Scientist: A histidine on one of the target's loops sits among side chains from both antibody chains. The target is a NUDIX hydrolase from Brucellaceae, possibly just one domain.

Its sequence is: MAVFSKPVLKAMIYVTSPQGVLVFEEPASLHIGLQVPGGTIELGEDPLIAAGRELHEETGLTADKPLAFLGTIDFRLKEGDEEYTMRRYYYHAAFQGTYPESWEHHELHACDGSGPILFRLFWLPYESARQRLGHGMAELLHHIRL

The starting antibody Fv is: VH: QVQLVQSGAEVKKPGSSVKVSCKASGGTFGNSVVSWVRQAPGQGLEWMGWIRPVSGRANYAQKFQGRVIITADESSNTAYMELNSLKSEDTAVYYCAKLSSYDYSSGTYTEIDGLDIWGQGTMVTVSS VL: DIVLTQTPLSLPVSLGDQASISCRSSQSLLHSDGKTYLHWYLQKPGQSPKLLIYKVSNRFSGVPDRFSGSGSGTDFTLKISRVEAEDLGVYFCSQLGDYSIITFGAGTKLELK

Predicted starting complex, target first:
Amino acid sequence: MAVFSKPVLKAMIYVTSPQGVLVFEEPASLHIGLQVPGGTIELGEDPLIAAGRELHEETGLTADKPLAFLGTIDFRLKEGDEEYTMRRYYYHAAFQGTYPESWEHHELHACDGSGPILFRLFWLPYESARQRLGHGMAELLHHIRL
Amino acid sequence: QVQLVQSGAEVKKPGSSVKVSCKASGGTFGNSVVSWVRQAPGQGLEWMGWIRPVSGRANYAQKFQGRVIITADESSNTAYMELNSLKSEDTAVYYCAKLSSYDYSSGTYTEIDGLDIWGQGTMVTVSS
Amino acid sequence: DIVLTQTPLSLPVSLGDQASISCRSSQSLLHSDGKTYLHWYLQKPGQSPKLLIYKVSNRFSGVPDRFSGSGSGTDFTLKISRVEAEDLGVYFCSQLGDYSIITFGAGTKLELK
């Protein structure tokens, strides 16, 4: 009889500006692919608060307005013989300014204790982000009106 | 599923250049990294370099630095490998291969991080 | 640079035999994230290589259960419990490093006696 584990809660943020949708890569681990900002919601943490925190930790950006909630999507992941469910809470942060075409940011909370992780952030046109984001990360992107 | 279709065989003279194409069919390269790997007759596999087509970022094996140029045209879903200053020892089959982070099946993602899709190979013969 | 050393380079077998192929790395392949990016590929005569085993022990889609991978650190093994004619070809181990740099072993040719 299978025992279902609790889902791992994740906050995911679609960041938009006149320059497009913000994505990032890890230059030392290009095999991971392009991602949107996001991360684990901590025990007892409100998902909206987690989304704001992860946005800042991974991009250096801080929204002036509350993030707009778009919905939840469960992402099933198999690692070896174990299956996990990640419950992803999607938010939208719309920015109106002009930003660098790309920039680097160090995430200080590497979960394996290896030190800061270097992220390279850049903007993609909306349709490119829809086609290029894998792992279900584009699933709710269509809810953003541009 | 995506298939990688490469350009046809080529015969080249020493000192010239070759440009091999690799087109994604039945989909796009998506978020993937595309690798180029060659195999001389009777020999093993030799990694040449990568490109991430969506960003244009490429990386090269040290042996080929300065002689290889890897590019991509995202609008045509095609990656290219150009090898310059050809010598007879460059005679090989040249493969493109797609590195996938995940494989999706039956509502579940499985983390792979390997070269799961390979082109058919392009024979390049360098001779006088 | 990481070097992968495969033994044997040639492995003559009869159909139905168990086969075992070794891949040794010059450095530990245990990544700081706890994963080991050691893969096995099979190249049948006249064909492109195909992914067989990913991350040490995981069979890729469609790979028969007579194939198994094991190992850790610097020592890795691919086993075939009962060799079939379709298993003949060259087996390569491979690793994925920083900046997605790939290293291949020299290959092991599995062939009929």
């Amino acid at each position: 009889m299978a025992v279902f584990s609790k889902p791992v809660l994740k906050a995911m943020i679609y960041v938009t500006s006149p320059q497009g949708v913000l994505v990032f890569e890890e230059p030392a681990s290009l095999h991971i692919g392009l991602q949107v900002p996001g991360g684990t919601i901590e025990l007892g943490e409100d998902p909206l608060i987690a989304a704001g925190r992860e946005l800042h930790e991974e991009t250096g950006l801080t929204a002036d307005k509350p993030l707009a909630f778009l919905g939840t999507i469960d992402f099933r992941l198999k690692e070896g013989d174990e299956e996990y469910t990640m419950r992803r809470y999607y938010y939208h942060a719309a920015f109106q300014g002009t930003y660098p075409e790309s920039w680097e940011h160090h995430e200080l909370h590497a979960c394996d204790g290896s030190g800061p992780i270097l992220f390279r952030l850049f903007w993609l046109p909306y349709e490119s982000a829809r086609q290029r984001l894998g792992h279900g990360m584009a699933e709710l992107l269509h809810h953003i009106r541009l | 599923q995506v298939q990688l279709v490469q350009s046809g065989a080529e015969v080249k003279k020493p000192g010239s250049s070759v440009k091999v194409s690799c087109k994604a069919s039945g989909g796009t390269f998506g978020n993937s990294v595309v690798s180029w790997v060659r195999q001389a007759p009777g020999q093993g596999l030799e990694w040449m370099g990568w490109i991430r087509p969506v960003s244009g970022r490429a990386n090269y094996a040290q042996k080929f630095q300065g002689r290889v140029i890897i590019t991509a045209d995202e609008s045509s879903n095609t990656a290219y490998m150009e090898l310059n200053s050809l010598k007879s020892e460059d005679t090989a089959v040249y493969y493109c291969a797609k590195l996938s982070s995940y494989d999706y099946s039956s509502g579940t993602y499985t983390e792979i991080d390997g070269l799961d899709i390979w082109g058919q190979g392009t024979m390049v013969t360098v001779s006088s | 640079d990481i070097v992968l050393t495969q033994t044997p380079l040639s492995l003559p077998v009869s159909l139905g035999d168990q086969a075992s192929i070794s891949c040794r790395s010059s450095q530990s392949l245990l990544h700081s994230d706890g994963k080991t990016y050691l893969h096995w590929y099979l190249q049948k005569p006249g064909q492109s290589p195909k992914l067989l085993i990913y991350k040490v022990s995981n069979r890729f889609s469609g790979v028969p259960d007579r194939f198994s991978g094991s190992g850790s650190g610097t020592d890795f093994t691919l086993k075939i419990s009962r060799v079939e004619a379709e298993d003949l070809g060259v087996y390569f181990c491979s690793q994925l490093g920083d900046y997605s740099i790939i290293t291949f072993g020299a290959g092991t040719k599995l062939e009929l006696k």

Colleague: That is target H31, numbering sequentially along each chain rather than by an antibody scheme. All structures and binding effects here are computed, not measured.

Scientist: What does light-chain Y37R, in CDR-L1, do?

Colleague: Predicted affinity decreases. The tyrosine lies against target H31, whereas arginine hardly reaches it. A flat ring probably suits the histidine better than a flexible, charged side chain.

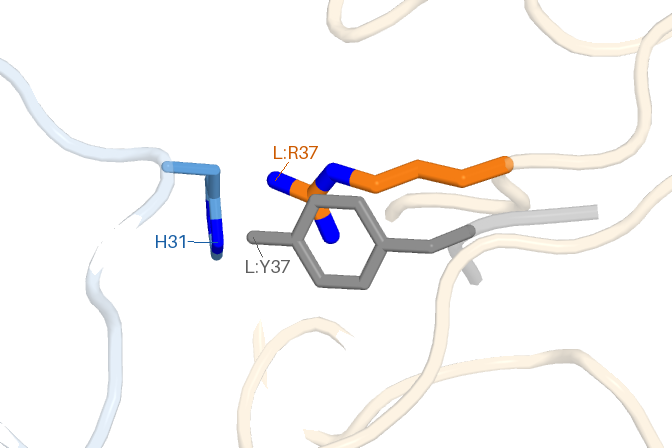
Light-chain Y37R by target H31, with the old side chain gray, the new orange and the target blue. Dashes in these pictures mark polar contacts in a single prediction; some don't hold up in repeat predictions, and the text doesn't count them.

Scientist: And heavy-chain T108V, in CDR-H3?

Colleague: Predicted affinity increases, so this mutant becomes the template, our running best. Valine keeps threonine's contacts with target R76, L77 and K78 and adds E83. Swapping a hydroxyl for a methyl plausibly suits the nonpolar portions of those side chains.

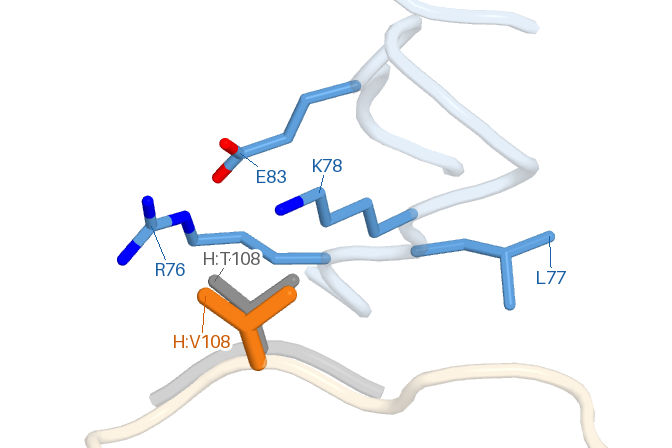
Heavy-chain T108V with target R76, L77, K78 and E83.

Scientist: What about heavy-chain Y102A, in the same loop?

Colleague: It lowers predicted affinity. Tyrosine rests on target L77 and H135, while alanine makes no lasting contact, apparently being too short.

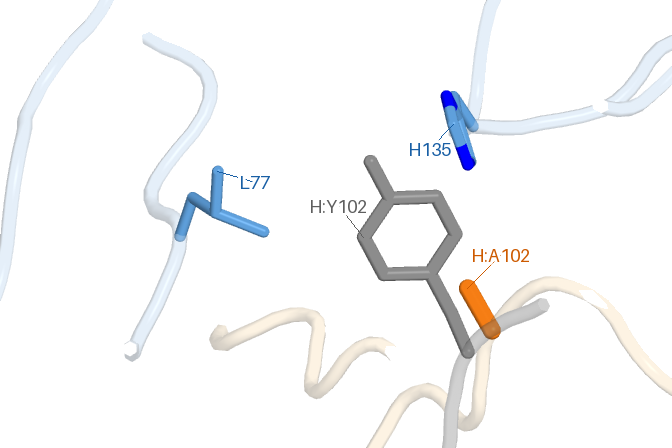
Heavy-chain Y102A with target L77 and H135.

Scientist: How does light-chain K35H, in CDR-L1, fare?

Colleague: Predicted affinity decreases sharply. Lysine forms a salt bridge with target E79, which a shorter, mostly neutral histidine would struggle to match. The mutant's placement is too uncertain to describe its contacts.

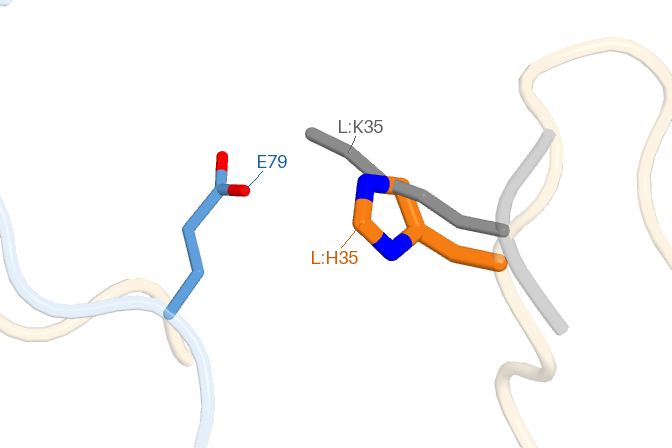
Light-chain K35H with target E79.

Scientist: And heavy-chain R57T, in CDR-H2?

Colleague: Here predicted affinity increases, giving a new template. The arginine touches target P27 but sits near the likewise positive R120. Threonine hydrogen-bonds to target E25 and contacts L30, and probably relieves that repulsion too.

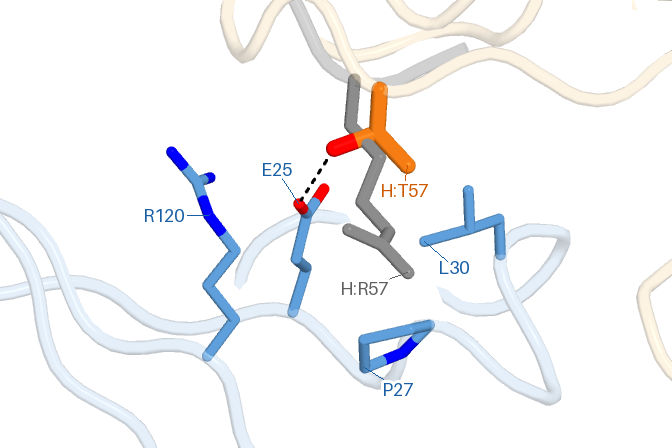
Heavy-chain R57T with target E25, P27, L30 and R120.

Scientist: What follows from light-chain S100D, in CDR-L3?

Colleague: A decrease in predicted affinity. Aspartate keeps serine's hydrogen bonds to target L30 and H31 and adds packing from S29 to H31, so its own contacts don't explain this. Elsewhere, heavy-chain R52 loses a hydrogen bond to the target I32 backbone.

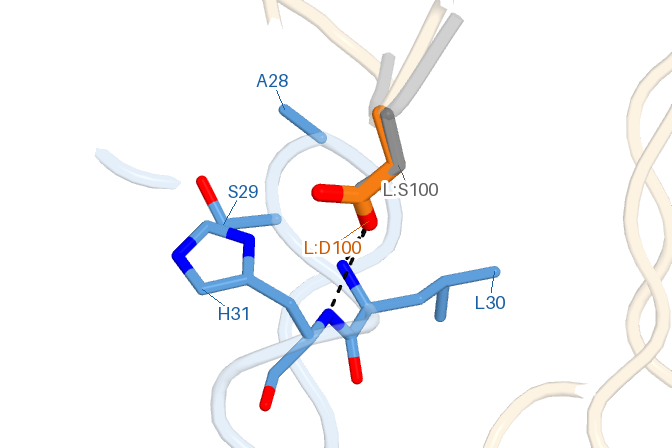
Light-chain S100D with target A28, S29, L30 and H31.

Scientist: What about heavy-chain S55G, in CDR-H2?

Colleague: Predicted affinity drops steeply. Serine hydrogen-bonds to target E25 and leans on F122. Glycine does neither, and the antibody shifts position, suggesting that this small side chain helps seat the loop.

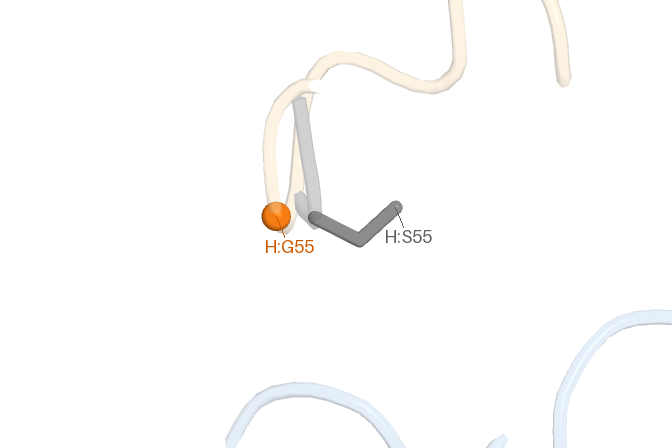
Heavy-chain S55G, with the old binder overlaid on the new pose and no target residue near enough to draw.

Scientist: Suppose heavy-chain N31Q and Y102E come with light-chain Y99N?

Colleague: Predicted affinity increases, and all three enter the template. In CDR-H1, the longer glutamine adds contact with target G33 and R132, moving its hydrogen bond from the R132 backbone to that of L34. Glutamate gives up target L77 but, unlike alanine, still reaches H135, and hydrogen-bonds to its backbone. The CDR-L3 asparagine only grazes target A28, losing tyrosine's backbone hydrogen bond. No single replacement can take the credit.

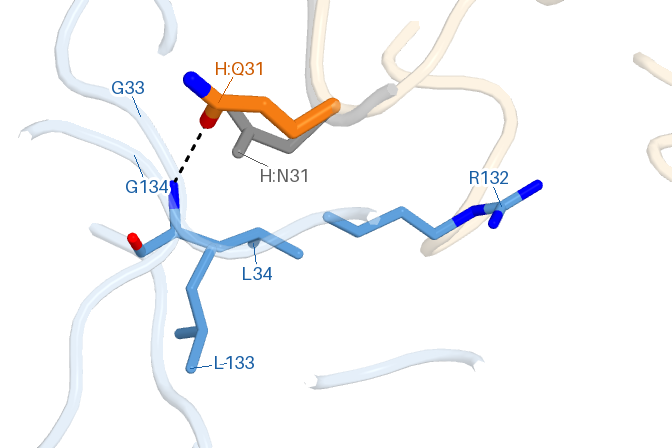
Heavy-chain N31Q with target G33, L34, R132, L133 and G134.

Scientist: And heavy-chain Y109R, in CDR-H3?

Colleague: That mutant's predicted affinity decreases. Arginine retains tyrosine's backbone hydrogen bonds with target R76 and K78 and its contacts with F75 and H135, even adding L77. The contacts give no clear reason, though positive charge may be unwelcome on this partly nonpolar surface.

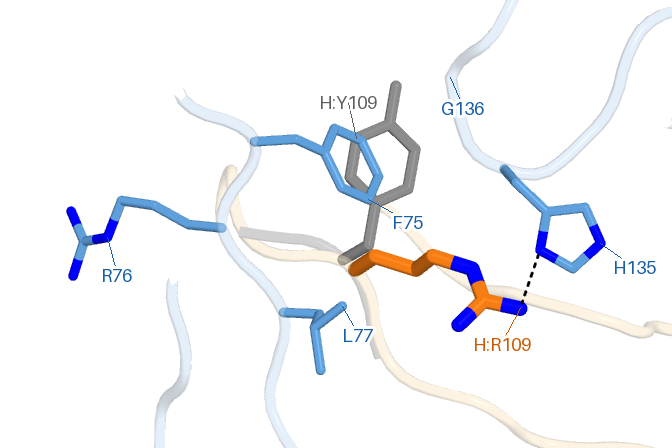
Heavy-chain Y109R with target F75, R76, L77, H135 and G136.

Scientist: How about heavy-chain G30L, S55K and L99I, one in each CDR?

Colleague: Together they cause a large decrease in predicted affinity. Leucine adds packing against target R132, and isoleucine stays on H31. Lysine keeps target F122 but, like glycine, lacks the E25 hydrogen bond, while heavy-chain Q31 loses target G33 and L34. Either loss could matter, but the replacements aren't separated.

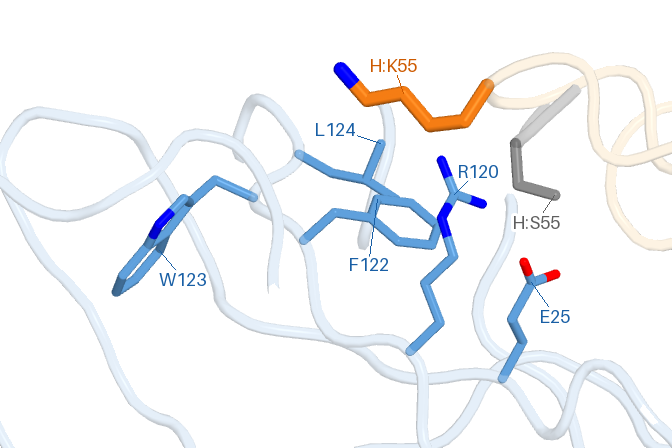
Heavy-chain S55K with target E25, R120, F122, W123 and L124.

Scientist: What does heavy-chain D113N, in CDR-H3, do?

Colleague: Predicted affinity is essentially unchanged, so the template stays. Asparagine settles against target H31, which aspartate only brushes, and the salt bridge to target E79 passes from light-chain K35 to light-chain K55. The charge at 113 seems dispensable.

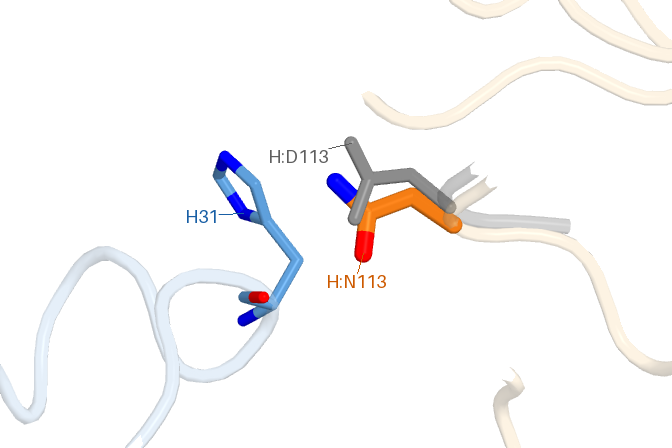
Heavy-chain D113N with target H31.

Scientist: And heavy-chain Y109F?

Colleague: Predicted affinity holds about level, and the template keeps tyrosine. Phenylalanine preserves the backbone bonds and the contacts with target F75 and H135, adding L77. Arginine makes the same contacts, so an uncharged ring appears to matter more than the hydroxyl.

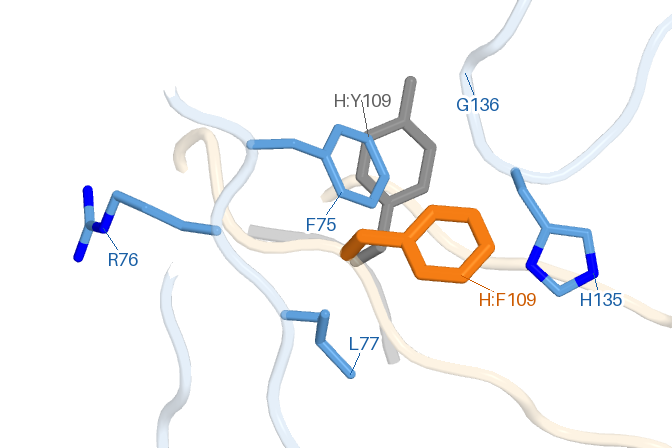
Heavy-chain Y109F with target F75, R76, L77, H135 and G136.

Scientist: What of heavy-chain T57K and N59W with light-chain N58S?

Colleague: Predicted affinity decreases greatly. Lysine loses threonine's hydrogen bonds to target E25 and R120 and restores positive charge there. Tryptophan gains packing against target P27 and L30, while the CDR-L2 serine loses a faint contact with G80. Given the arginine result, lysine is a plausible cause, though it isn't isolated.

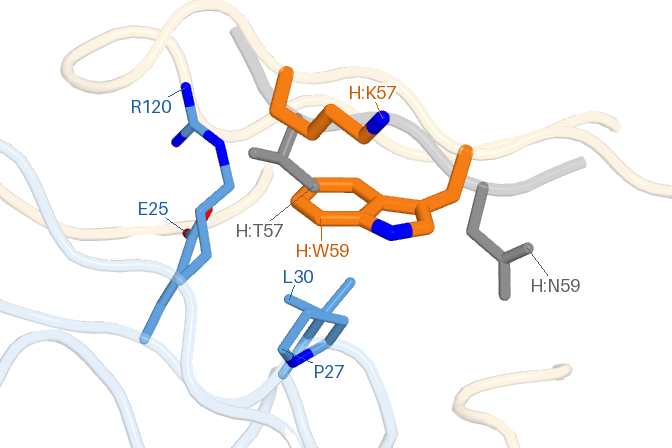
Heavy-chain T57K and N59W with target E25, P27, L30 and R120.

Scientist: And heavy-chain V33I and R52K with light-chain L96S?

Colleague: They bring a steep fall in predicted affinity. Isoleucine still touches target L30. Lysine keeps the E25 salt bridge, but trades arginine's hydrogen bonds to the target L30 and I32 backbone for E26 and S29, and loses its packing. Serine gives up leucine's contact with target H31. The hold on this loop probably loosens, though the blame can't be divided.

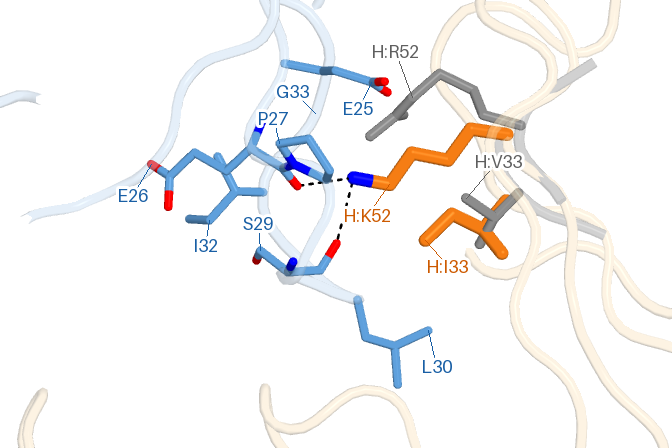
Heavy-chain R52K and V33I with target E25, E26, P27, S29, L30, I32 and G33.

Scientist: Which design is best overall?

Colleague: The one carrying heavy-chain N31Q, R57T, Y102E and T108V with light-chain Y99N. Its predicted affinity is far above the start's, and its interface is confidently modelled.

Its sequence is: VH: QVQLVQSGAEVKKPGSSVKVSCKASGGTFGQSVVSWVRQAPGQGLEWMGWIRPVSGTANYAQKFQGRVIITADESSNTAYMELNSLKSEDTAVYYCAKLSSEDYSSGVYTEIDGLDIWGQGTMVTVSS VL: DIVLTQTPLSLPVSLGDQASISCRSSQSLLHSDGKTYLHWYLQKPGQSPKLLIYKVSNRFSGVPDRFSGSGSGTDFTLKISRVEAEDLGVYFCSQLGDNSIITFGAGTKLELK

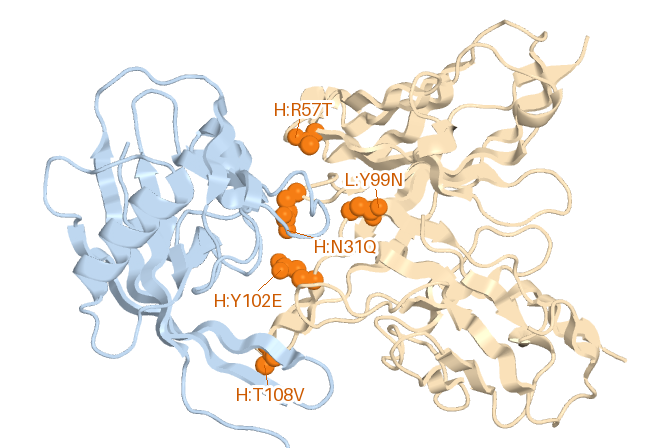
The final complex, with the target pale blue, the binder pale orange and changed side chains as orange spheres.

Scientist: So what does this target want?

Colleague: The predictions favor enclosing target L30 and H31 with aromatic and aliphatic side chains: heavy-chain V33, W50 and L99, and light-chain Y37 and L96. Around target E25, they favor heavy-chain R52 with small hydroxyl residues at 55 and 57. Along the target strand from F75 to K78, they favor valine at heavy-chain 108 and an aromatic ring at 109. Heavy-chain 102 should be long enough to reach target H135, and light-chain K35 offers a positive partner for E79.

They disfavor positive charge at heavy-chain 57 or 109 and light-chain 37, histidine at light-chain 35, aspartate at light-chain 100, and trimming heavy-chain 55 or 102 until contact is lost.